# Reading a nanobody interface, one replacement at a time

The target is a YtkA-like domain-containing protein from Macrococcus, and the binder is a nanobody.

Target sequence: MKKLFIIAASALMLTACGQETQQEGHEGHGTHSESKSVTPLTVDLKVPAKAKAGDSVKITATVKHGKTFVNEADEVMFEIIKDKDMKNSVKEKVKKAKDGVYTLEYTFKEKGNYNVISHVTAHNQHTMPNADIVVE

Starting nanobody sequence: QVQLVESGGGLVQAGGSLRLSCAASGSTSRIKLMGWYRQAPGKERELVAAIVSGIDGTYYADSVKGRFTISRDNAKNTVYLQMNSLKPEDTAVYYCAAQLYFQNYNYWGQGTQVTVSS

In silico complex, binder last:
Amino acid sequence: MKKLFIIAASALMLTACGQETQQEGHEGHGTHSESKSVTPLTVDLKVPAKAKAGDSVKITATVKHGKTFVNEADEVMFEIIKDKDMKNSVKEKVKKAKDGVYTLEYTFKEKGNYNVISHVTAHNQHTMPNADIVVE
Amino acid sequence: QVQLVESGGGLVQAGGSLRLSCAASGSTSRIKLMGWYRQAPGKERELVAAIVSGIDGTYYADSVKGRFTISRDNAKNTVYLQMNSLKPEDTAVYYCAAQLYFQNYNYWGQGTQVTVSS
Repeated sequence: MKKLFIIAASALMLTACGQETQQEGHEGHGTHSESKSVTPLTVDLKVPAKAKAGDSVKITATVKHGKTFVNEADEVMFEIIKDKDMKNSVKEKVKKAKDGVYTLEYTFKEKGNYNVISHVTAHNQHTMPNADIVVE
Repeated sequence: QVQLVESGGGLVQAGGSLRLSCAASGSTSRIKLMGWYRQAPGKERELVAAIVSGIDGTYYADSVKGRFTISRDNAKNTVYLQMNSLKPEDTAVYYCAAQLYFQNYNYWGQGTQVTVSS
């Protein structure tokens, strides 16, 4: 009976374009196991599915540790990859949060298929959900 | 598609050391993250350590900081976990994991048992 847990793994699934579960099925894990369980770091990454070249786009990562918003993450960095060109990504750090929400306002200058990765480090955990945006 | 093969587990006395290896094959140029998770009986699988490409990041669970070191040999597409000062609480099945760019799920190895006796 393996539950896919996973603070990092669950964050990896939050951007769900492929959606699928890690684990066949949902499962409640409660924080109630003997005090040895890790309180998860989770990130809700929101990226519009489409934008026009030249428009400013709001990208957000909402960061929680368990039920608590994280305003003082060690790092929140958005990595933006155009057309699967992994070697030439743009990296933008965001240091300030309001109510756990780290916001990047970004202008996509060129048309293309982009992937946005939110790298979040906090509470000695790292998670990096990603989502796609089409710029036309 | 990536296949992951772990090795290096075993039985060791408390205070001892082990080194785990995880070799990746298949579509390895697209690997964004490689790392180690562990699962003790009756517990959730938890992150132990990870390396993330492109941002030069290494990450450790609090319970292993200072005792475990993750490293990667890019030429061999292999990640290592050096485990020092082992404690009975480190007893678990250790799983190698990888995540590719542009995907939100992990590939998993079959796991290798680490047993630390007092």

Every structure, contact and binding effect described here is computed, not measured in a laboratory. Residues are numbered sequentially along each chain.

The starting design is the first incumbent, meaning the best design so far. Its N104, in CDR3, hydrogen-bonds through its side chain to both the backbone and the side chain of target N130. Would N104D be a step backward for this binder?

Prediction: Yes, binding worsens by a wide margin, and the incumbent stays. The model finds no docked arrangement it can trust for D104, so there are no new contacts to read. Aspartate is close to asparagine in size but swaps a neutral amide for a negative charge, and that change is the likely problem beside N130.

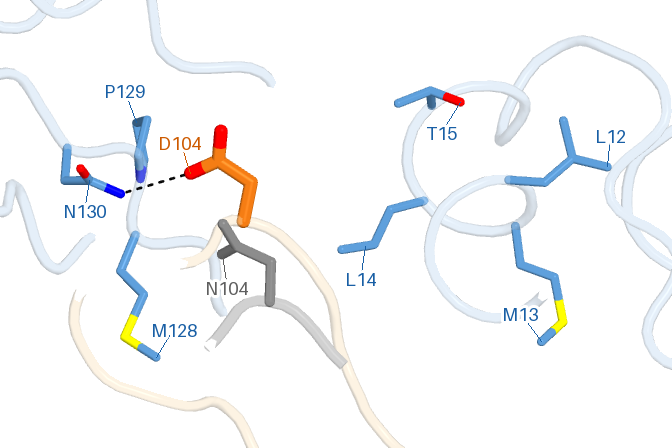
N104D, with the old side chain in gray, the new one in orange and the target's residues, including M128, P129 and N130, in blue. The close-ups each come from a single predicted structure, whose polar contacts are dashed; only those that persist from model to model count as bonds in the text.

G57 lies in CDR2 and makes no steady contact with the target. The next variant puts a long, positively charged side chain there. Would you say G57K is a gain or a loss for binding?

Prediction: Seemingly neither; a wash, so the incumbent stays. K57 does form a salt bridge with target E75, as opposite charges should, and the binder shifts on the surface. The contacts do not show why this new attraction brings no net benefit.

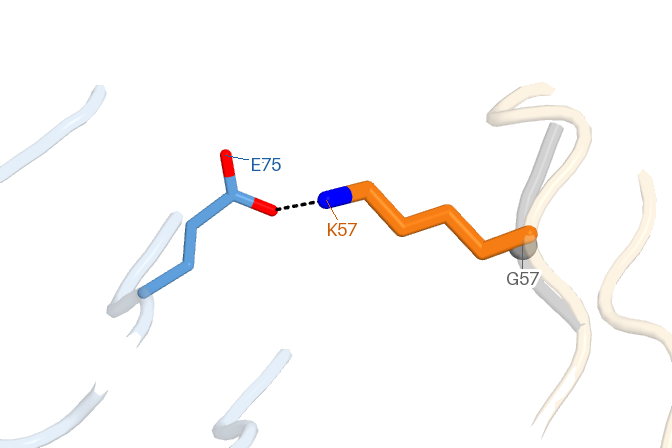
G57K, drawn with target residue E75.

Now three replacements arrive together. In CDR2, I55 packs against target M77 and H119, while Y59 packs against T121 and H126 and hydrogen-bonds to H126. In CDR3, F102 packs against I81, K84, M86 and N115. If the I55L + Y59H + F102W variant were made, would it lose grip on the target?

Prediction: Yes, its grip would loosen, and the incumbent stays. L55 has no steady contact, and H59 keeps only T121. W102 retains all four of the old phenylalanine's neighbors. The binder also shifts, gaining a few contacts elsewhere, such as N104 against target P129. Lost packing in CDR2 may matter, but the three effects cannot be separated.

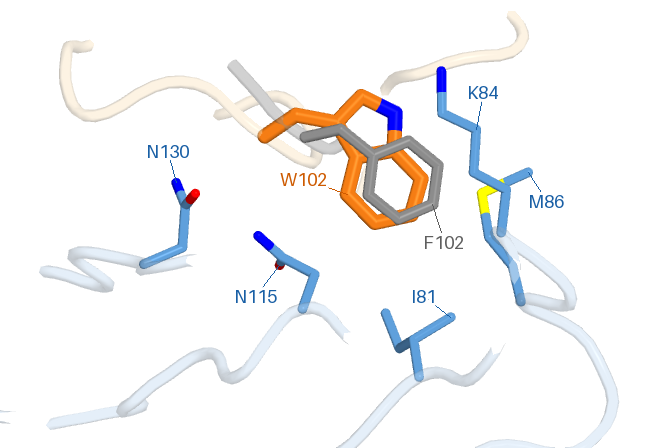
F102W, drawn with target residues I81, K84, M86, N115 and N130.

G54, also in CDR2, only grazes target K91. Alanine adds a single methyl group. Would G54A be a step backward?

Prediction: Yes, binding worsens, and the incumbent stays. A54 itself does little more than graze E79 and K91. The larger change is next door: as the binder shifts, I55 loses its packing on M77 and H119, although Y101 gains a hydrogen bond to E79. One inference is that even a small side chain at 54 disturbs how this loop settles.

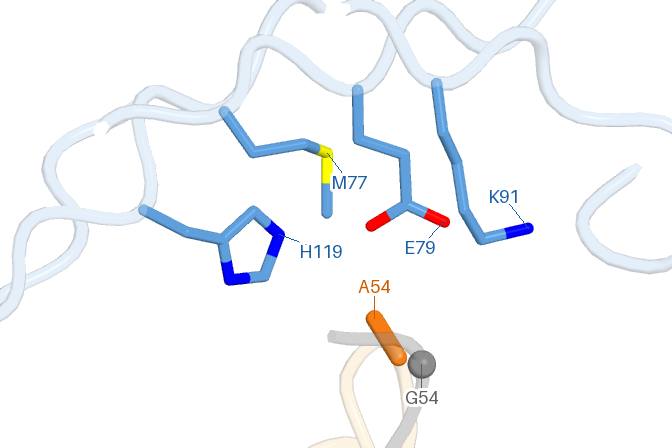
G54A, drawn with target residues M77, E79, K91 and H119.

Back to N104 in the same incumbent, with its side-chain hydrogen bonds to N130. Glycine removes that side chain altogether. In your view, is the N104G variant a gain or a loss?

Prediction: Seemingly a loss, and the incumbent stays. G104 hydrogen-bonds through its own backbone to target T127, but both links to N130 are gone. The binder shifts, I55 loses M77 and H119, and Y59 loses T121. The likely reason is that a bare backbone cannot replace the polar amide.

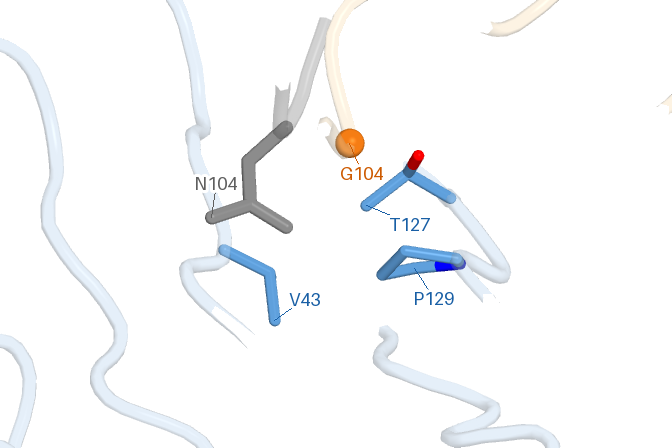
N104G, with the old binder laid onto the new pose and target residues V43, T127 and P129 shown.

I55 packs against target M77 and H119. Valine is also greasy and branched, but one carbon shorter. If the I55V variant were made, would it lose grip on the target?

Prediction: No, its grip would tighten, and I55V becomes the incumbent. V55 still packs on M77, but exchanges H119 for K91 as the binder shifts. That trade does not clearly explain the gain; it shows only that a slightly smaller hydrophobic residue is tolerated here.

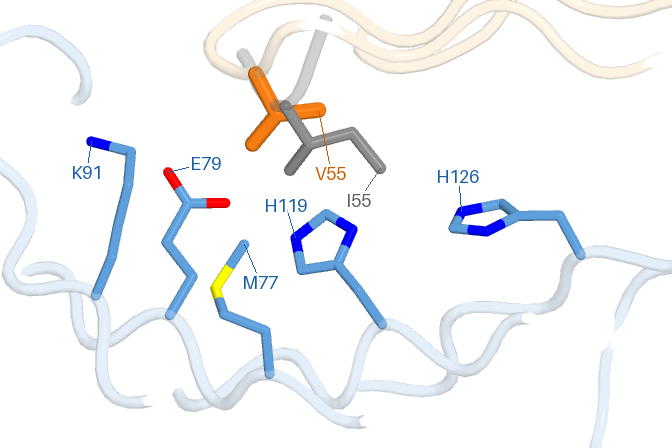
I55V, drawn with target residues M77, E79, K91, H119 and H126.

In this new incumbent, N104 still hydrogen-bonds to the backbone and side chain of N130, and packs against it too. Serine is polar and uncharged, but shorter. Would N104S set the binder back?

Prediction: Yes, binding worsens greatly, and the incumbent stays. No trustworthy docked arrangement emerges for S104, so its contacts cannot be read. Serine keeps some polarity but lacks asparagine's reach and its amide, which is the likely shortfall.

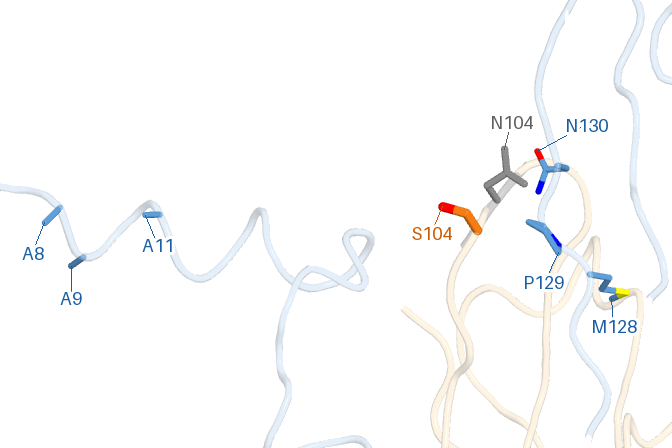
N104S, drawn with target residues that include M128, P129 and N130.

Another trio follows. K32, in CDR1, forms a salt bridge with target E79 and packs on M128. V55 packs on M77 and K91, and G57 has no steady contact. Is the K32N + V55I + G57K variant a gain or a loss, in your view?

Prediction: Seemingly a gain, and all three replacements carry forward. N32 hydrogen-bonds to E79 and still packs on M128. I55 reaches M77, E79, K91 and H119. K57 pairs with E75, though it also sits near the like charge of K93. Elsewhere, Y101 gains a hydrogen bond to E79, while D62 loses one to N124. Broader packing at 55 is a plausible contributor, but this variant cannot divide the credit.

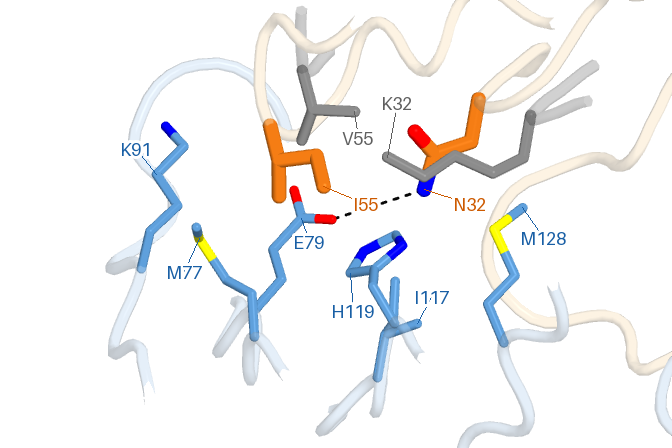
K32N and V55I, drawn with target residues M77, E79, K91, I117, H119 and M128.

R30, in CDR1, has no steady contact in the incumbent. Leucine would exchange its positive charge for a greasy side chain. If the R30L variant were made, would it lose grip?

Prediction: No, its grip stays about the same, so the incumbent stays. L30 now packs on target M86, a sensible hydrophobic pairing, but the binder shifts and E44 loses its packing on V38. These small changes may offset each other.

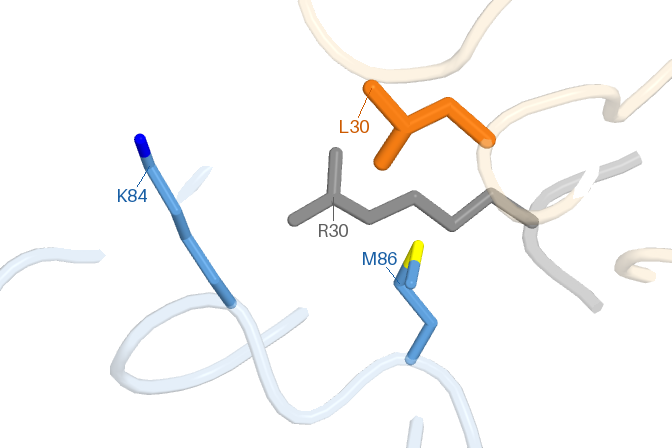
R30L, drawn with target residues K84 and M86.

F102 continues to pack against I81, K84, M86 and N115. Valine is hydrophobic too, but much smaller and not aromatic. Would F102V be a backward step?

Prediction: Yes, binding worsens by a wide margin, and the incumbent stays. The model cannot settle on a reliable docked arrangement for V102. The likely reason is lost bulk: valine is too small to cover all that phenylalanine covers.

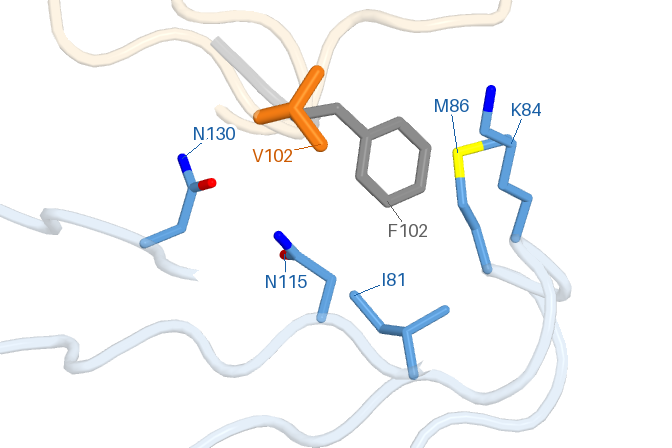
F102V, with the variant laid onto the earlier design's pose and target residues I81, K84, M86, N115 and N130 shown.

G54 now grazes E79, S89 and K91. Histidine would bring a ring that can both pack and hydrogen-bond. Would you call the G54H variant a gain or a loss?

Prediction: Seemingly a loss, and a large one; the incumbent stays. H54 does hydrogen-bond to E79 and pack on E79 and M86, and V52 gains M128. Yet the binder shifts, N32 loses M128, and I55 loses M77 and E79. The added bulk probably displaces neighbors that were better placed.

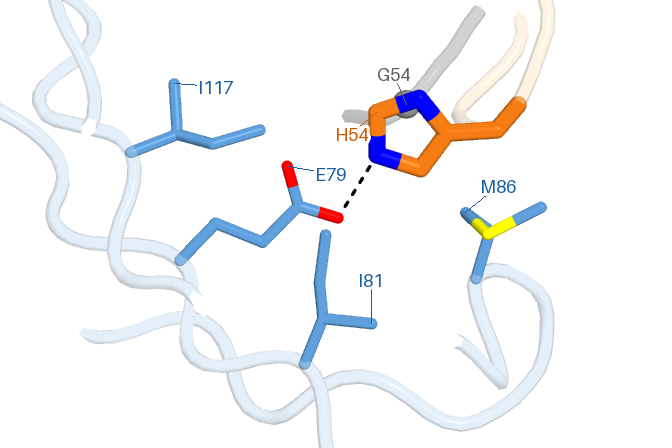
G54H, with the old binder laid onto the new pose and target residues E79, I81, M86 and I117 shown.

Y59 hydrogen-bonds to target E75 and packs on T121 and H126. Leucine can do no side-chain hydrogen bonding. If the Y59L variant were made, would its hold weaken?

Prediction: No, its grip would tighten, and Y59L joins the incumbent. L59 keeps only the packing on H126, while I55 loses E79 and K91 as the binder shifts. The listed contacts shrink, so they do not explain the gain.

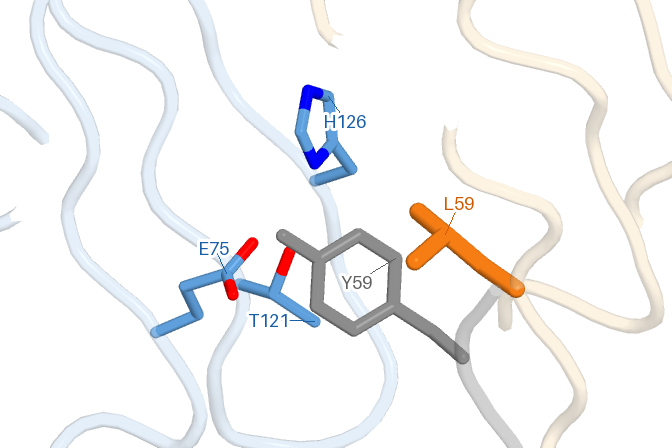
Y59L, drawn with target residues E75, T121 and H126.

N32 hydrogen-bonds to E79 and packs on M128. Phenylalanine offers a large aromatic surface instead. Would N32F be a step backward?

Prediction: Yes, binding worsens greatly, and the incumbent stays. F32 packs on H119 and M128, but the hydrogen bond to E79 is gone. A likely cost is leaving that charged residue without its polar partner.

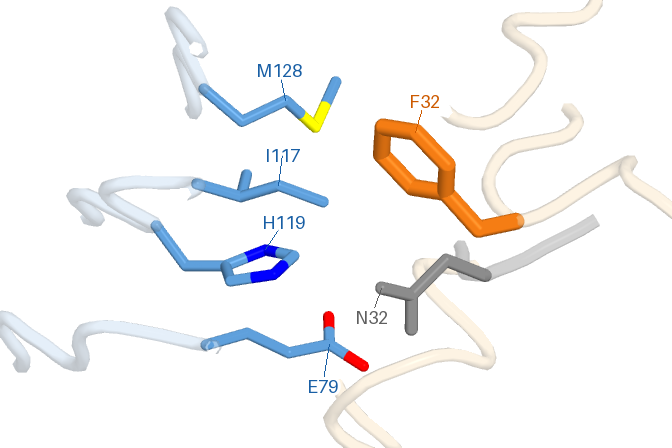
N32F, drawn with target residues E79, I117, H119 and M128.

The same asparagine could instead become lysine, the residue the starting design had there. Is N32K a gain or a loss for binding, would you say?

Prediction: Seemingly a loss, again a large one, and the incumbent stays. K32 packs on I117 and M128 but does not regain the salt bridge with E79. Y101 also loses its hydrogen bond to and packing on E79, while I55 gains K91. Opposite charge alone evidently does not secure the pairing. This single replacement also suggests that asparagine at 32 matters in the present background.

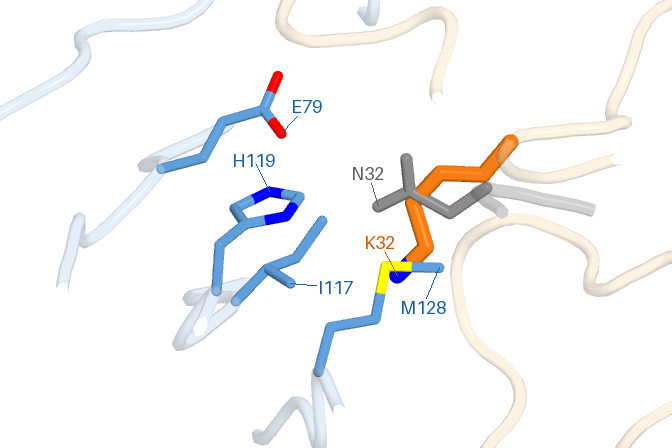
N32K, drawn with target residues E79, I117, H119 and M128.

One more trio: N32 holds E79 and M128, I55 packs on M77 and H119, and F102 packs on I81, K84, M86 and N115. If the N32E + I55L + F102P variant were made, would it lose grip on the target?

Prediction: Yes, its grip would loosen severely, and the incumbent stays. E32 sits near the like charge of E79, though it still packs on M128. L55 keeps both old contacts. P102 loses all four of phenylalanine's, leaving a backbone hydrogen bond to N130. N104 gains contacts with M128, while Q103 loses its backbone hydrogen bond to N130. Charge repulsion and lost aromatic packing are both plausible causes, but they cannot be untangled here.

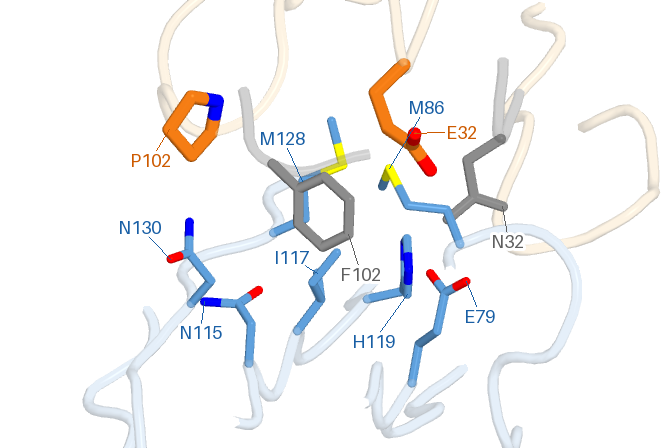
N32E and F102P, drawn with target residues E79, M86, N115, I117, H119, M128 and N130.

The overall best is therefore the incumbent that gained Y59L. It differs from the starting design by K32N + G57K + Y59L, with isoleucine back at 55, and is predicted to bind far better than the start.

Final nanobody sequence: QVQLVESGGGLVQAGGSLRLSCAASGSTSRINLMGWYRQAPGKERELVAAIVSGIDKTLYADSVKGRFTISRDNAKNTVYLQMNSLKPEDTAVYYCAAQLYFQNYNYWGQGTQVTVSS

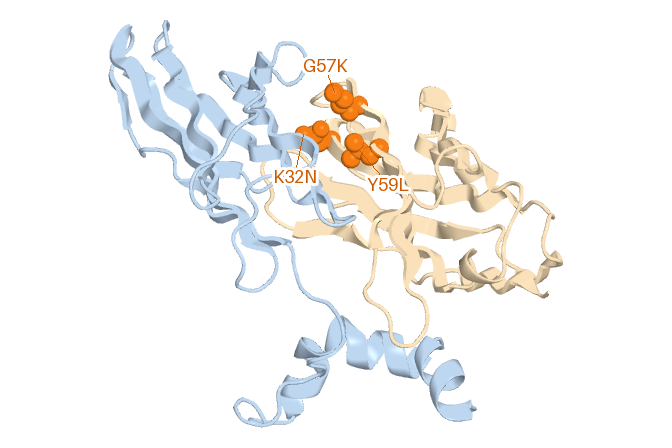
The whole final complex, with the target in pale blue, the binder in pale orange and the side chains that differ from the start as orange spheres.

What does this target want from a binder? The predictions favor a neutral asparagine at 104, where its side chain meets N130; aspartate, serine and glycine all fare worse. They favor a large aromatic at 102, over I81, K84, M86 and N115. Valine fails there, while tryptophan and proline were tried only in company. Y101 beside it, never replaced, covers I81, M86 and I117 and hydrogen-bonds to E79.

At 32, a small polar side chain suits E79 and M128 in the final background; phenylalanine and lysine do not, and glutamate is doubtful. At 55, a branched hydrophobic residue works, whether valine or isoleucine, while leucine appears only in losing combinations. At 59, leucine against H126 is preferred to tyrosine, for reasons the contacts leave open. Lysine at 57 can pair with E75, but alone it brought no gain in the starting design. Position 54 is best left as glycine, since both alanine and histidine upset the neighboring packing.

The broader caution is that a new contact is not automatically a gain: it can cost the binder better contacts nearby.